# Mutating a nanobody against a DUF1104 protein

The starting design is a 122-residue nanobody that sits against a largely helical surface of its target, a DUF1104 domain-containing protein from Campylobacterales.

Target: MKIIIAFLLACTISFAKTDYSEMSTQELIAIMGYVKKSEENKFNNELRSRIPTMNEKEKKEYLKNKKKQNK

Starting design: QVQLVESGGGLVQAGGSLRLSCAASGRTYSIVQMAWFRRAPGKEREFVAAINWDGGDTYYTDSVKGRFTISRDHAKNTVSLQMNSLRPEDTAVYYCAAYAEDPELGYLYDSWGQGTRVTVSA

The predicted pose of the binder on its target:
């Protein structure tokens, strides 16, 4: 129980202080829309730097998640 | 779709400079990013530089930082690559790419130019 709570807290703390350059393109795409407002510029800069190397699946998921943020 | 035409390639001595241009036509209002790639003889195509169409943020591969500058001209729908301090290892065919949204399907897609050859002699 306490180990599980500490693990979940460590994961959330890591995300809050995340160096986005160490995340995979799939991981960056997966968290679109969930990044703190204070981190949005840094996150979007890293994510958009990955566009030229996205594969076809990543390009589809990227735009799908981008459209969800339009709501 | 988007059509791309590169120009400005050629032969230059090491230490020299070249400026590549890429003109976009067609459905250019859907472009979100443009980029340059290169393919050296016997190697796979590699990323060189990209620029966000809105905002103008730029991205470079490490080997060209400080030597190459990507820029855009919205009025002419043109992206350019200023290449300074050229080295023989910069010899490649350089390709322009555009990443655009399909407004009907909402998919991100890429379009490519034919390439322009750059040769850097020692």
């Amino acid at each position: 129980m306490k180990i599980i709570i500490a693990f979940l807290l460590a994961c959330t703390i890591s995300f809050a202080k995340t160096d986005y350059s160490e995340m995979s393109t799939q991981e960056l795409i997966a968290i679109m829309g969930y990044v703190k407002k204070s981190e949005e510029n840094k996150f979007n800069n890293e994510l958009r730097s990955r566009i030229p190397t996205m594969n076809e699946k990543e390009k589809k998921e990227y735009l799908k998640n981008k459209k969800k943020q339009n709501k | 779709q988007v059509q791309l035409v590169e120009s400005g390639g050629g032969l230059v001595q090491a230490g020299g400079s070249l400026r590549l241009s890429c003109a976009a036509s067609g459905r250019t209002y859907s472009i979100v990013q443009m980029a340059w790639f290169r393919r050296a003889p016997g190697k796979e195509r590699e990323f060189v530089a990209a620029i966000n169409w809105d905002g103008g943020d730029t991205y470079y591969t490490d080997s060209v930082k400080g030597r190459f500058t990507i820029s855009r001209d919205h009025a002419k729908n043109t992206v350019s690559l200023q290449m300074n301090s050229l080295r023989p290892e910069d010899t490649a065919v350089y390709y322009c790419a555009a990443y655009a949204e399909d407004p009907e399907l909402g998919y991100l897609y890429d379009s490519w130019g034919q390439g322009t050859r750059v040769t850097v002699s020692a």

Numbering runs sequentially along each chain, not by an antibody scheme. All structures and binding changes here are predicted, not measured.

Binder Q33, F37, F47 and Y99 gather around target P52, in a loop. Nearby, binder V32, Q33, N52 and Y59 engage target R48, while CDR3 lies along the lysine-rich helix spanning target K59 to K66. Each trial mutates the binder and is compared with the parent, the best design so far.

## Trial 1: D57Y and Y99I

Is this variant expected to keep, gain or lose binding?

Result: Likely to lose it, heavily. In the parent, CDR2's D57 grazes target N45 and CDR3's Y99 rests on target I51 and P52. The variant has no reliable pose, so added bulk at 57 and the lost ring at 99 are only possible causes.

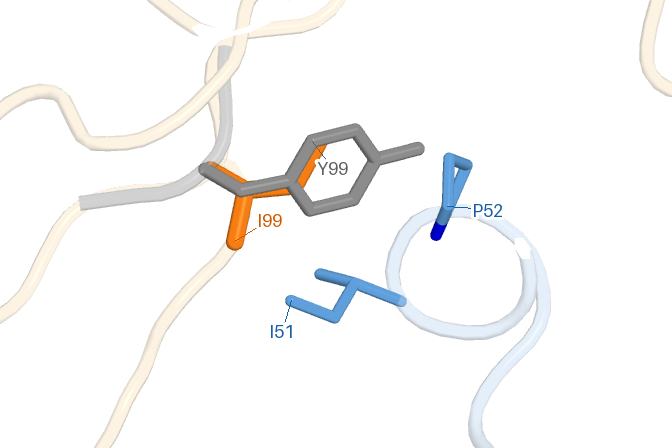
Y99I beside target I51 and P52, with the old side chain gray, the new one orange and target residues blue. Each close-up shows one of several predicted models, with close polar atoms joined by dashes; some don't hold up in repeat predictions, and the text doesn't count them.

## Trial 2: E101W and D110Q

Are these CDR3 mutations predicted to harm or help the complex?

Result: To harm it greatly. The parent's E101 and D110 form salt bridges with target K66 and K59, respectively. Neutral replacements cannot pair charges with these lysines, which may be why no convincing pose emerges.

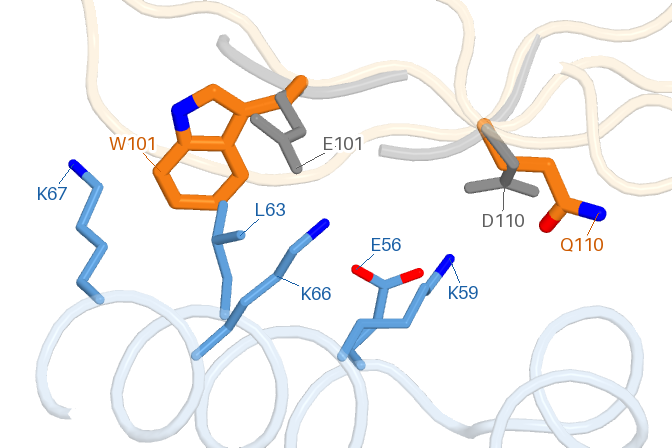
E101W and D110Q, laid onto the parent's pose, near target K59, L63 and K66.

## Trial 3: Y99L and Y107E

In which direction do these mutations push predicted binding?

Result: Downward. The parent's CDR3 tyrosines lie against the target, Y99 on I51 and P52, Y107 on K60. Glutamate might suit a lysine, but the pair could sacrifice packing; the variant's placement is too uncertain to tell.

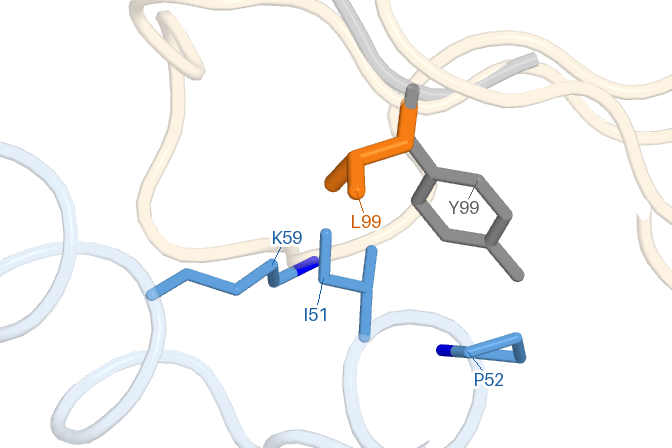
Y99L, laid onto the parent's pose, near target I51, P52 and K59.

## Trial 4: Y59A and Y107F

Should we expect this variant to keep, gain or lose binding?

Result: A large loss is likely. CDR2's Y59 hydrogen-bonds to target N45 and lies across N45, R48 and S49, a surface alanine is probably too small to cover. Y107F also removes a hydroxyl near target K60, and no dependable pose shows either effect.

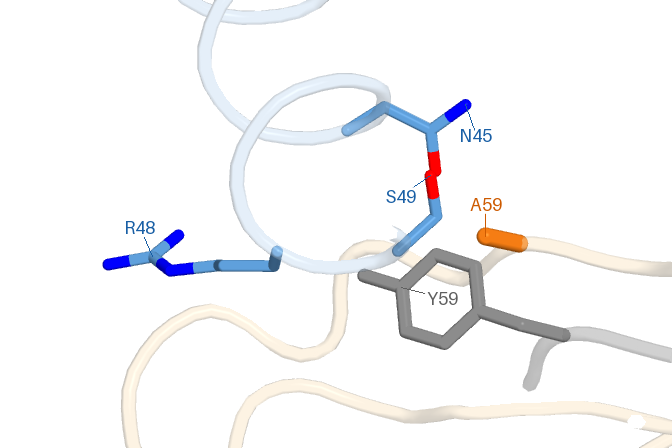
Y59A beside target N45, R48 and S49.

## Trial 5: Q33L and N52D

Is this pair harmful or helpful to the modelled complex?

Result: Very harmful. CDR1's Q33 hydrogen-bonds to the backbone of target R48, which leucine's side chain cannot do. CDR2's N52 also bonds to R48, although aspartate could suit that partner. The variant cannot be placed reliably, leaving the cause open.

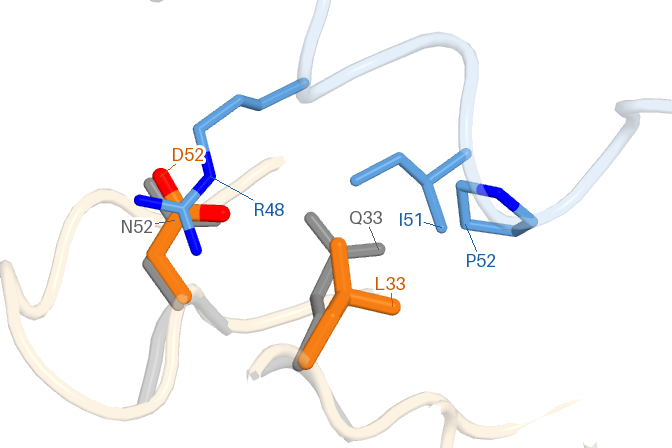
Q33L and N52D, laid onto the parent's pose, near target R48, I51 and P52.

## Trial 6: A50I and D110Y

Which way does computed binding move with this pair?

Result: Sharply downward. CDR2's A50 only brushes target P52, while D110 pairs with target K59. No clear pose remains, perhaps because isoleucine crowds the proline, tyrosine lacks the charge, or both.

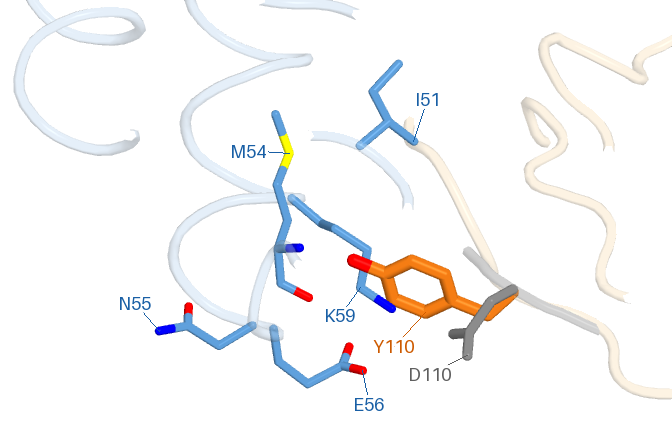
D110Y, laid onto the parent's pose, near target E56 and K59.

## Trial 7: A50S and D110E

Is binding expected to be kept, gained or lost?

Result: Likely kept at about the same level, so the parent stays. Binder S50 remains small and lightly touches target S49 and P52. E110 preserves the salt bridge with target K59 without D110's close approach to the like-charged target E56. Gains and losses elsewhere, including a lost backbone hydrogen bond from V32 to target R48, appear to balance.

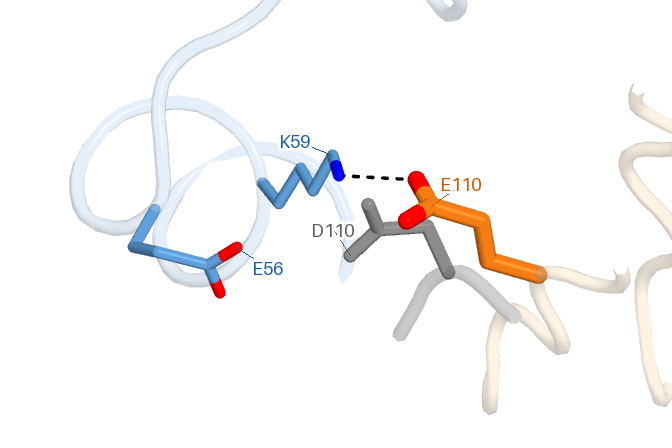
D110E beside target E56 and K59.

## Trial 8: Y99F and D110Q

Do the predictions find this pair harmful or helpful?

Result: Strongly harmful. Phenylalanine keeps a ring for target I51 and P52, whereas glutamine gives up the charge facing target K59. The lost salt bridge is a plausible cause, but there is no trustworthy pose to check.

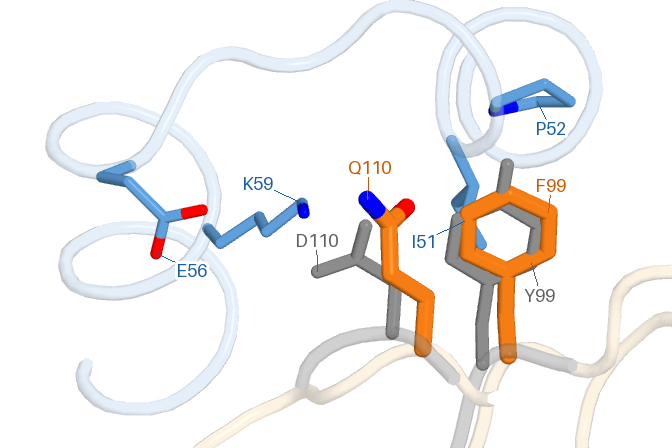
Y99F and D110Q beside target I51, P52, E56 and K59.

## Trial 9: N52S and Y99P

In which direction is this pair expected to push binding?

Result: Far downward. Serine shortens the side chain that meets target R48, and proline removes the aromatic ring from target I51 and P52 while constraining CDR3's backbone. Either could explain why the variant finds no settled position.

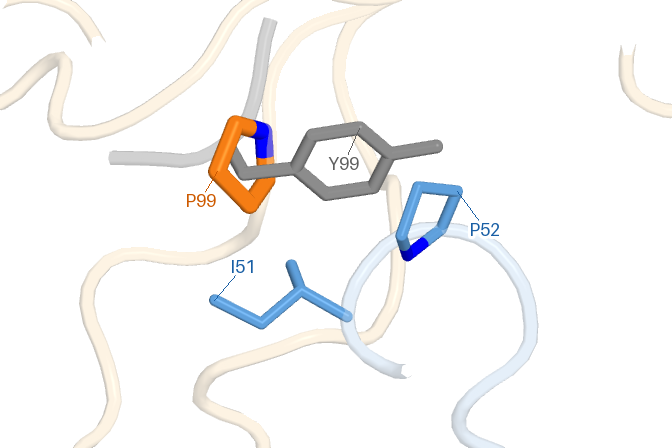
Y99P, laid onto the parent's pose, near target I51 and P52.

## Trial 10: Y99M and G106W

Is this variant predicted to keep, gain or lose binding?

Result: To lose much of it. Flexible methionine replaces the ring on target I51 and P52. CDR3's G106 skims target L63 and K67, and tryptophan may not fit there, though the new contacts cannot be established.

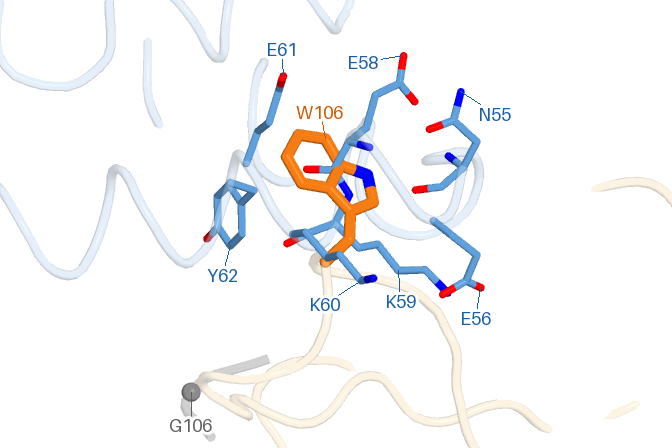
G106W, laid onto the parent's pose, near target E56, K59, K60 and Y62.

## Trial 11: D57N and Y107T

Are these mutations harmful or helpful to predicted binding?

Result: Very helpful, and both carry forward into a new parent. Where D57 hardly met target N45, N57 forms a hydrogen bond. T107 still packs against target K60 and adds a hydrogen bond to its backbone. An amide and a short hydroxyl side chain seem well matched to these partners, but their contributions are not separated.

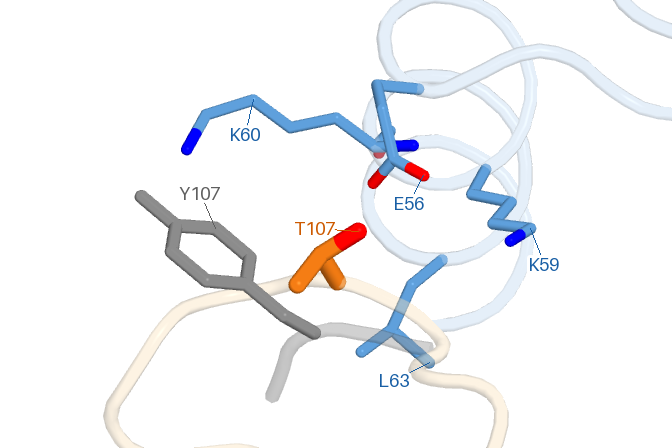
Y107T beside target E56, K59, K60 and L63.

## Trial 12: Q33D and Y99F

Which way do these mutations push modelled binding?

Result: Steeply downward. Q33 bonds to target R48's backbone and, like Y99, packs against target I51 and P52. Phenylalanine retains the ring, but short, charged aspartate may serve neither of glutamine's roles. No firm pose confirms this.

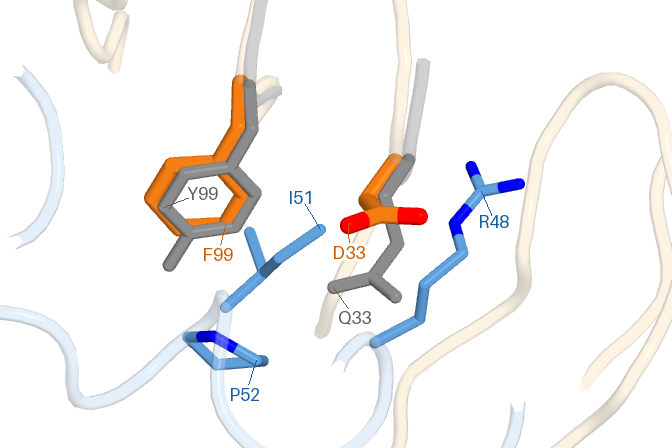
Q33D and Y99F, laid onto the parent's pose, near target R48, I51 and P52.

## Trial 13: W53E and Y99L

Would this variant be expected to keep, gain or lose binding?

Result: Likely to lose a great deal. Binder L99 touches target I51 but no longer P52, and the pose shifts. Q33 loses its packing on both, and Y59 its hydrogen bond to target N45. New contacts, including a salt bridge from E101 to target R48, apparently do not compensate. Neither W53 nor E53 in CDR2 steadily touches the target, so any effect there is probably indirect.

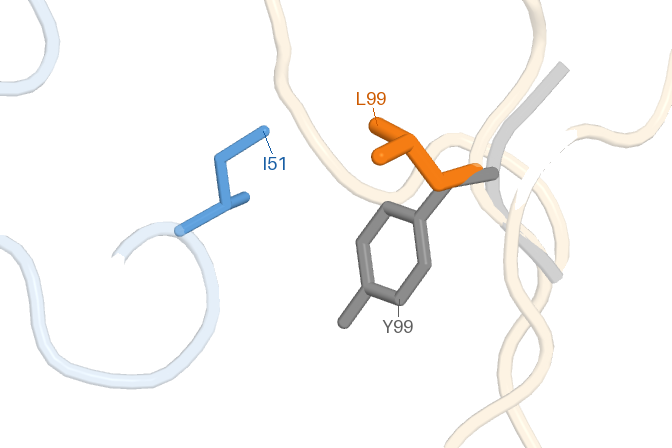
Y99L beside target I51, with the parent laid onto the new pose.

## Trial 14: E101R and D110F

Is this pair predicted to be harmful or helpful?

Result: Severely harmful. Both acids that pair with target K66 and K59 disappear, and arginine brings positive charge toward a lysine-rich helix. That mismatch could explain the absence of a credible pose.

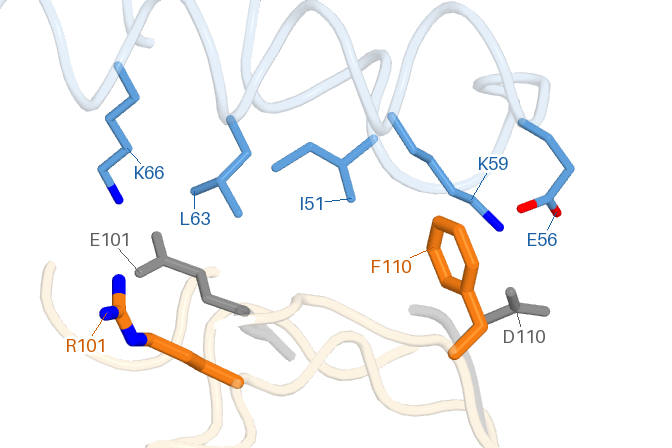
E101R and D110F, laid onto the parent's pose, near target K59, L63 and K66.

## Trial 15: N52D and Y99F

In which direction does this pair move computed binding?

Result: Nowhere much, and the parent stays. Binder D52 turns packing against target R48 into a salt bridge, and F99 covers target I51 and P52 as tyrosine does. Y59 loses its hydrogen bond to target N45, possibly offsetting the new charge pair. This tolerance points suspicion at the accompanying mutations in trials 5, 8 and 12, although the first two have a different parent.

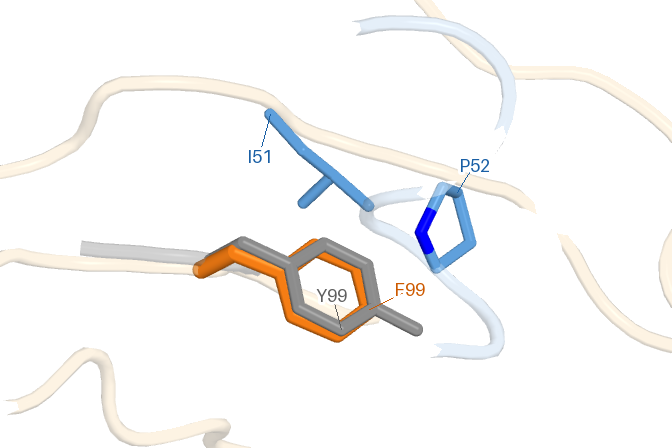
Y99F beside target I51 and P52.

## Trial 16: A50L and N57S

Is this variant likely to keep, gain or lose binding?

Result: A large loss is predicted. Leucine may crowd target P52, which alanine just reaches, and serine may be too short to preserve N57's hydrogen bond to target N45. The pose is too uncertain to distinguish these explanations.

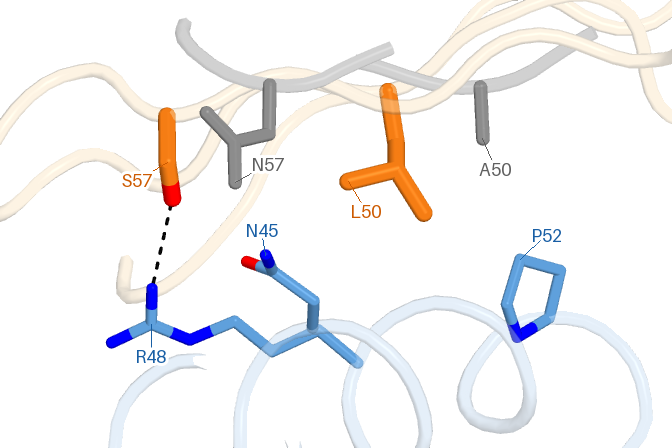
A50L and N57S beside target N45, R48 and P52.

## Trial 17: G55D and Y99F

Does this pair harm or help the modelled complex?

Result: It helps, and both mutations enter the new parent. CDR2's G55 has no lasting target contact, but D55 forms a salt bridge with target R48, as neighbouring binder D54 now does too. F99 retains the packing on target I51 and P52. Better charge pairing is a reasonable explanation, though neither mutation is tested alone.

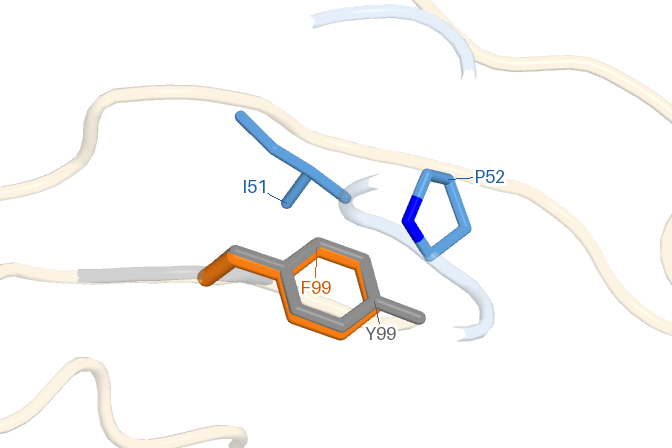
Y99F beside target I51 and P52.

## Trial 18: A50Y and L108M

Which way is binding predicted to go with this pair?

Result: A long way down. Tyrosine adds bulk beside target P52, and methionine replaces the CDR3 leucine nestled against target K59 and Y62. Crowding at 50 would fit trials 6 and 16, but no secure pose shows either mutation's effect.

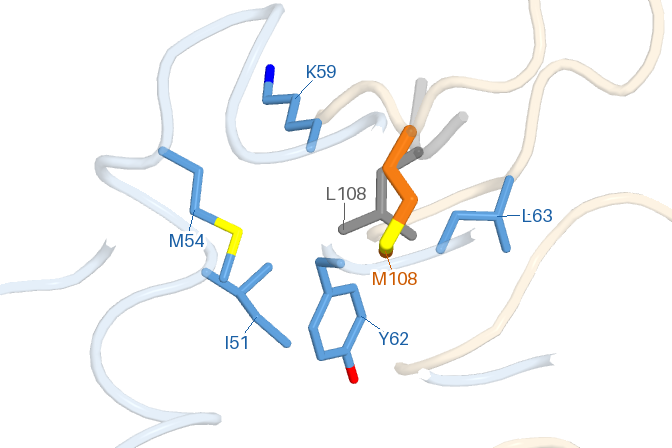
L108M beside target K59, Y62 and L63.

## Trial 19: Y59L and G106W

Should binding be kept, gained or lost in the predictions?

Result: Lost, by a wide margin. Leucine lacks the ring and hydroxyl that Y59 presents to target N45, R48 and S49. Tryptophan may also overfill the space where G106 brushes target K60 and L63. The variant's placement is unresolved, so both remain inferences.

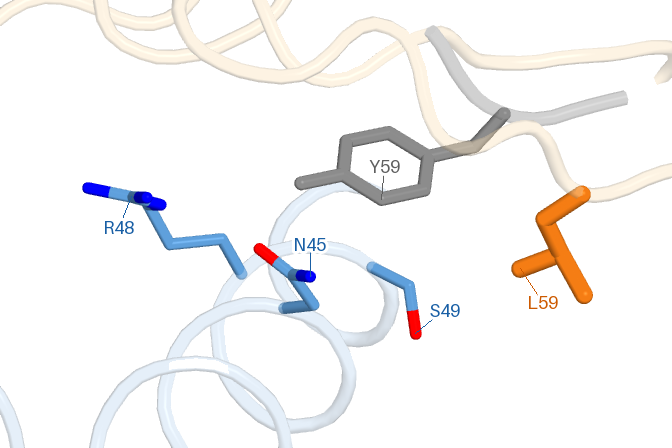
Y59L beside target N45, R48 and S49.

## The design with G55D, D57N, Y99F and Y107T

The best design overall comes from trial 17. Its predicted binding is far better than the start's, and its interface is modelled with confidence.

Final design: QVQLVESGGGLVQAGGSLRLSCAASGRTYSIVQMAWFRRAPGKEREFVAAINWDDGNTYYTDSVKGRFTISRDHAKNTVSLQMNSLRPEDTAVYYCAAFAEDPELGTLYDSWGQGTRVTVSA

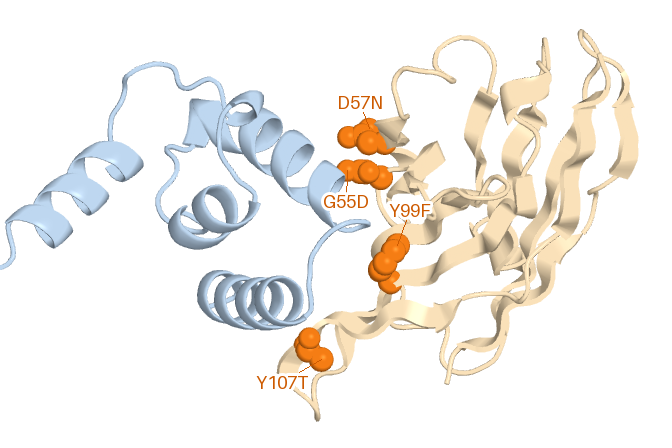
The final complex, with the target pale blue, the binder pale orange and the side chains changed by G55D, D57N, Y99F and Y107T as orange spheres.

## What this target wants from a binder

Because the mutations come in pairs, preferences at single positions are inferred. Around target I51 and P52, the predictions favor binder Q33 and an aromatic ring at 99, either tyrosine or phenylalanine, alongside framework F37 and F47. Position 50 does best small, as alanine or serine.

Around target N45 and R48, they favor binder Y59 and acids at 54 and 55, while 52 accepts asparagine or aspartate. N57 belongs to the pair with the largest predicted gain, although its hydrogen bond is not among the final model's main contacts.

Along the lysine-rich helix, they favor binder E101 facing target K66, aspartate or glutamate at 110 facing target K59, T107 reaching target K60's backbone, and L108 against target K59 and Y62.

The predictions argue against removing those CDR3 acids, replacing Q33, giving up the rings at 59 or 99, or putting bulky side chains at 50 or 106.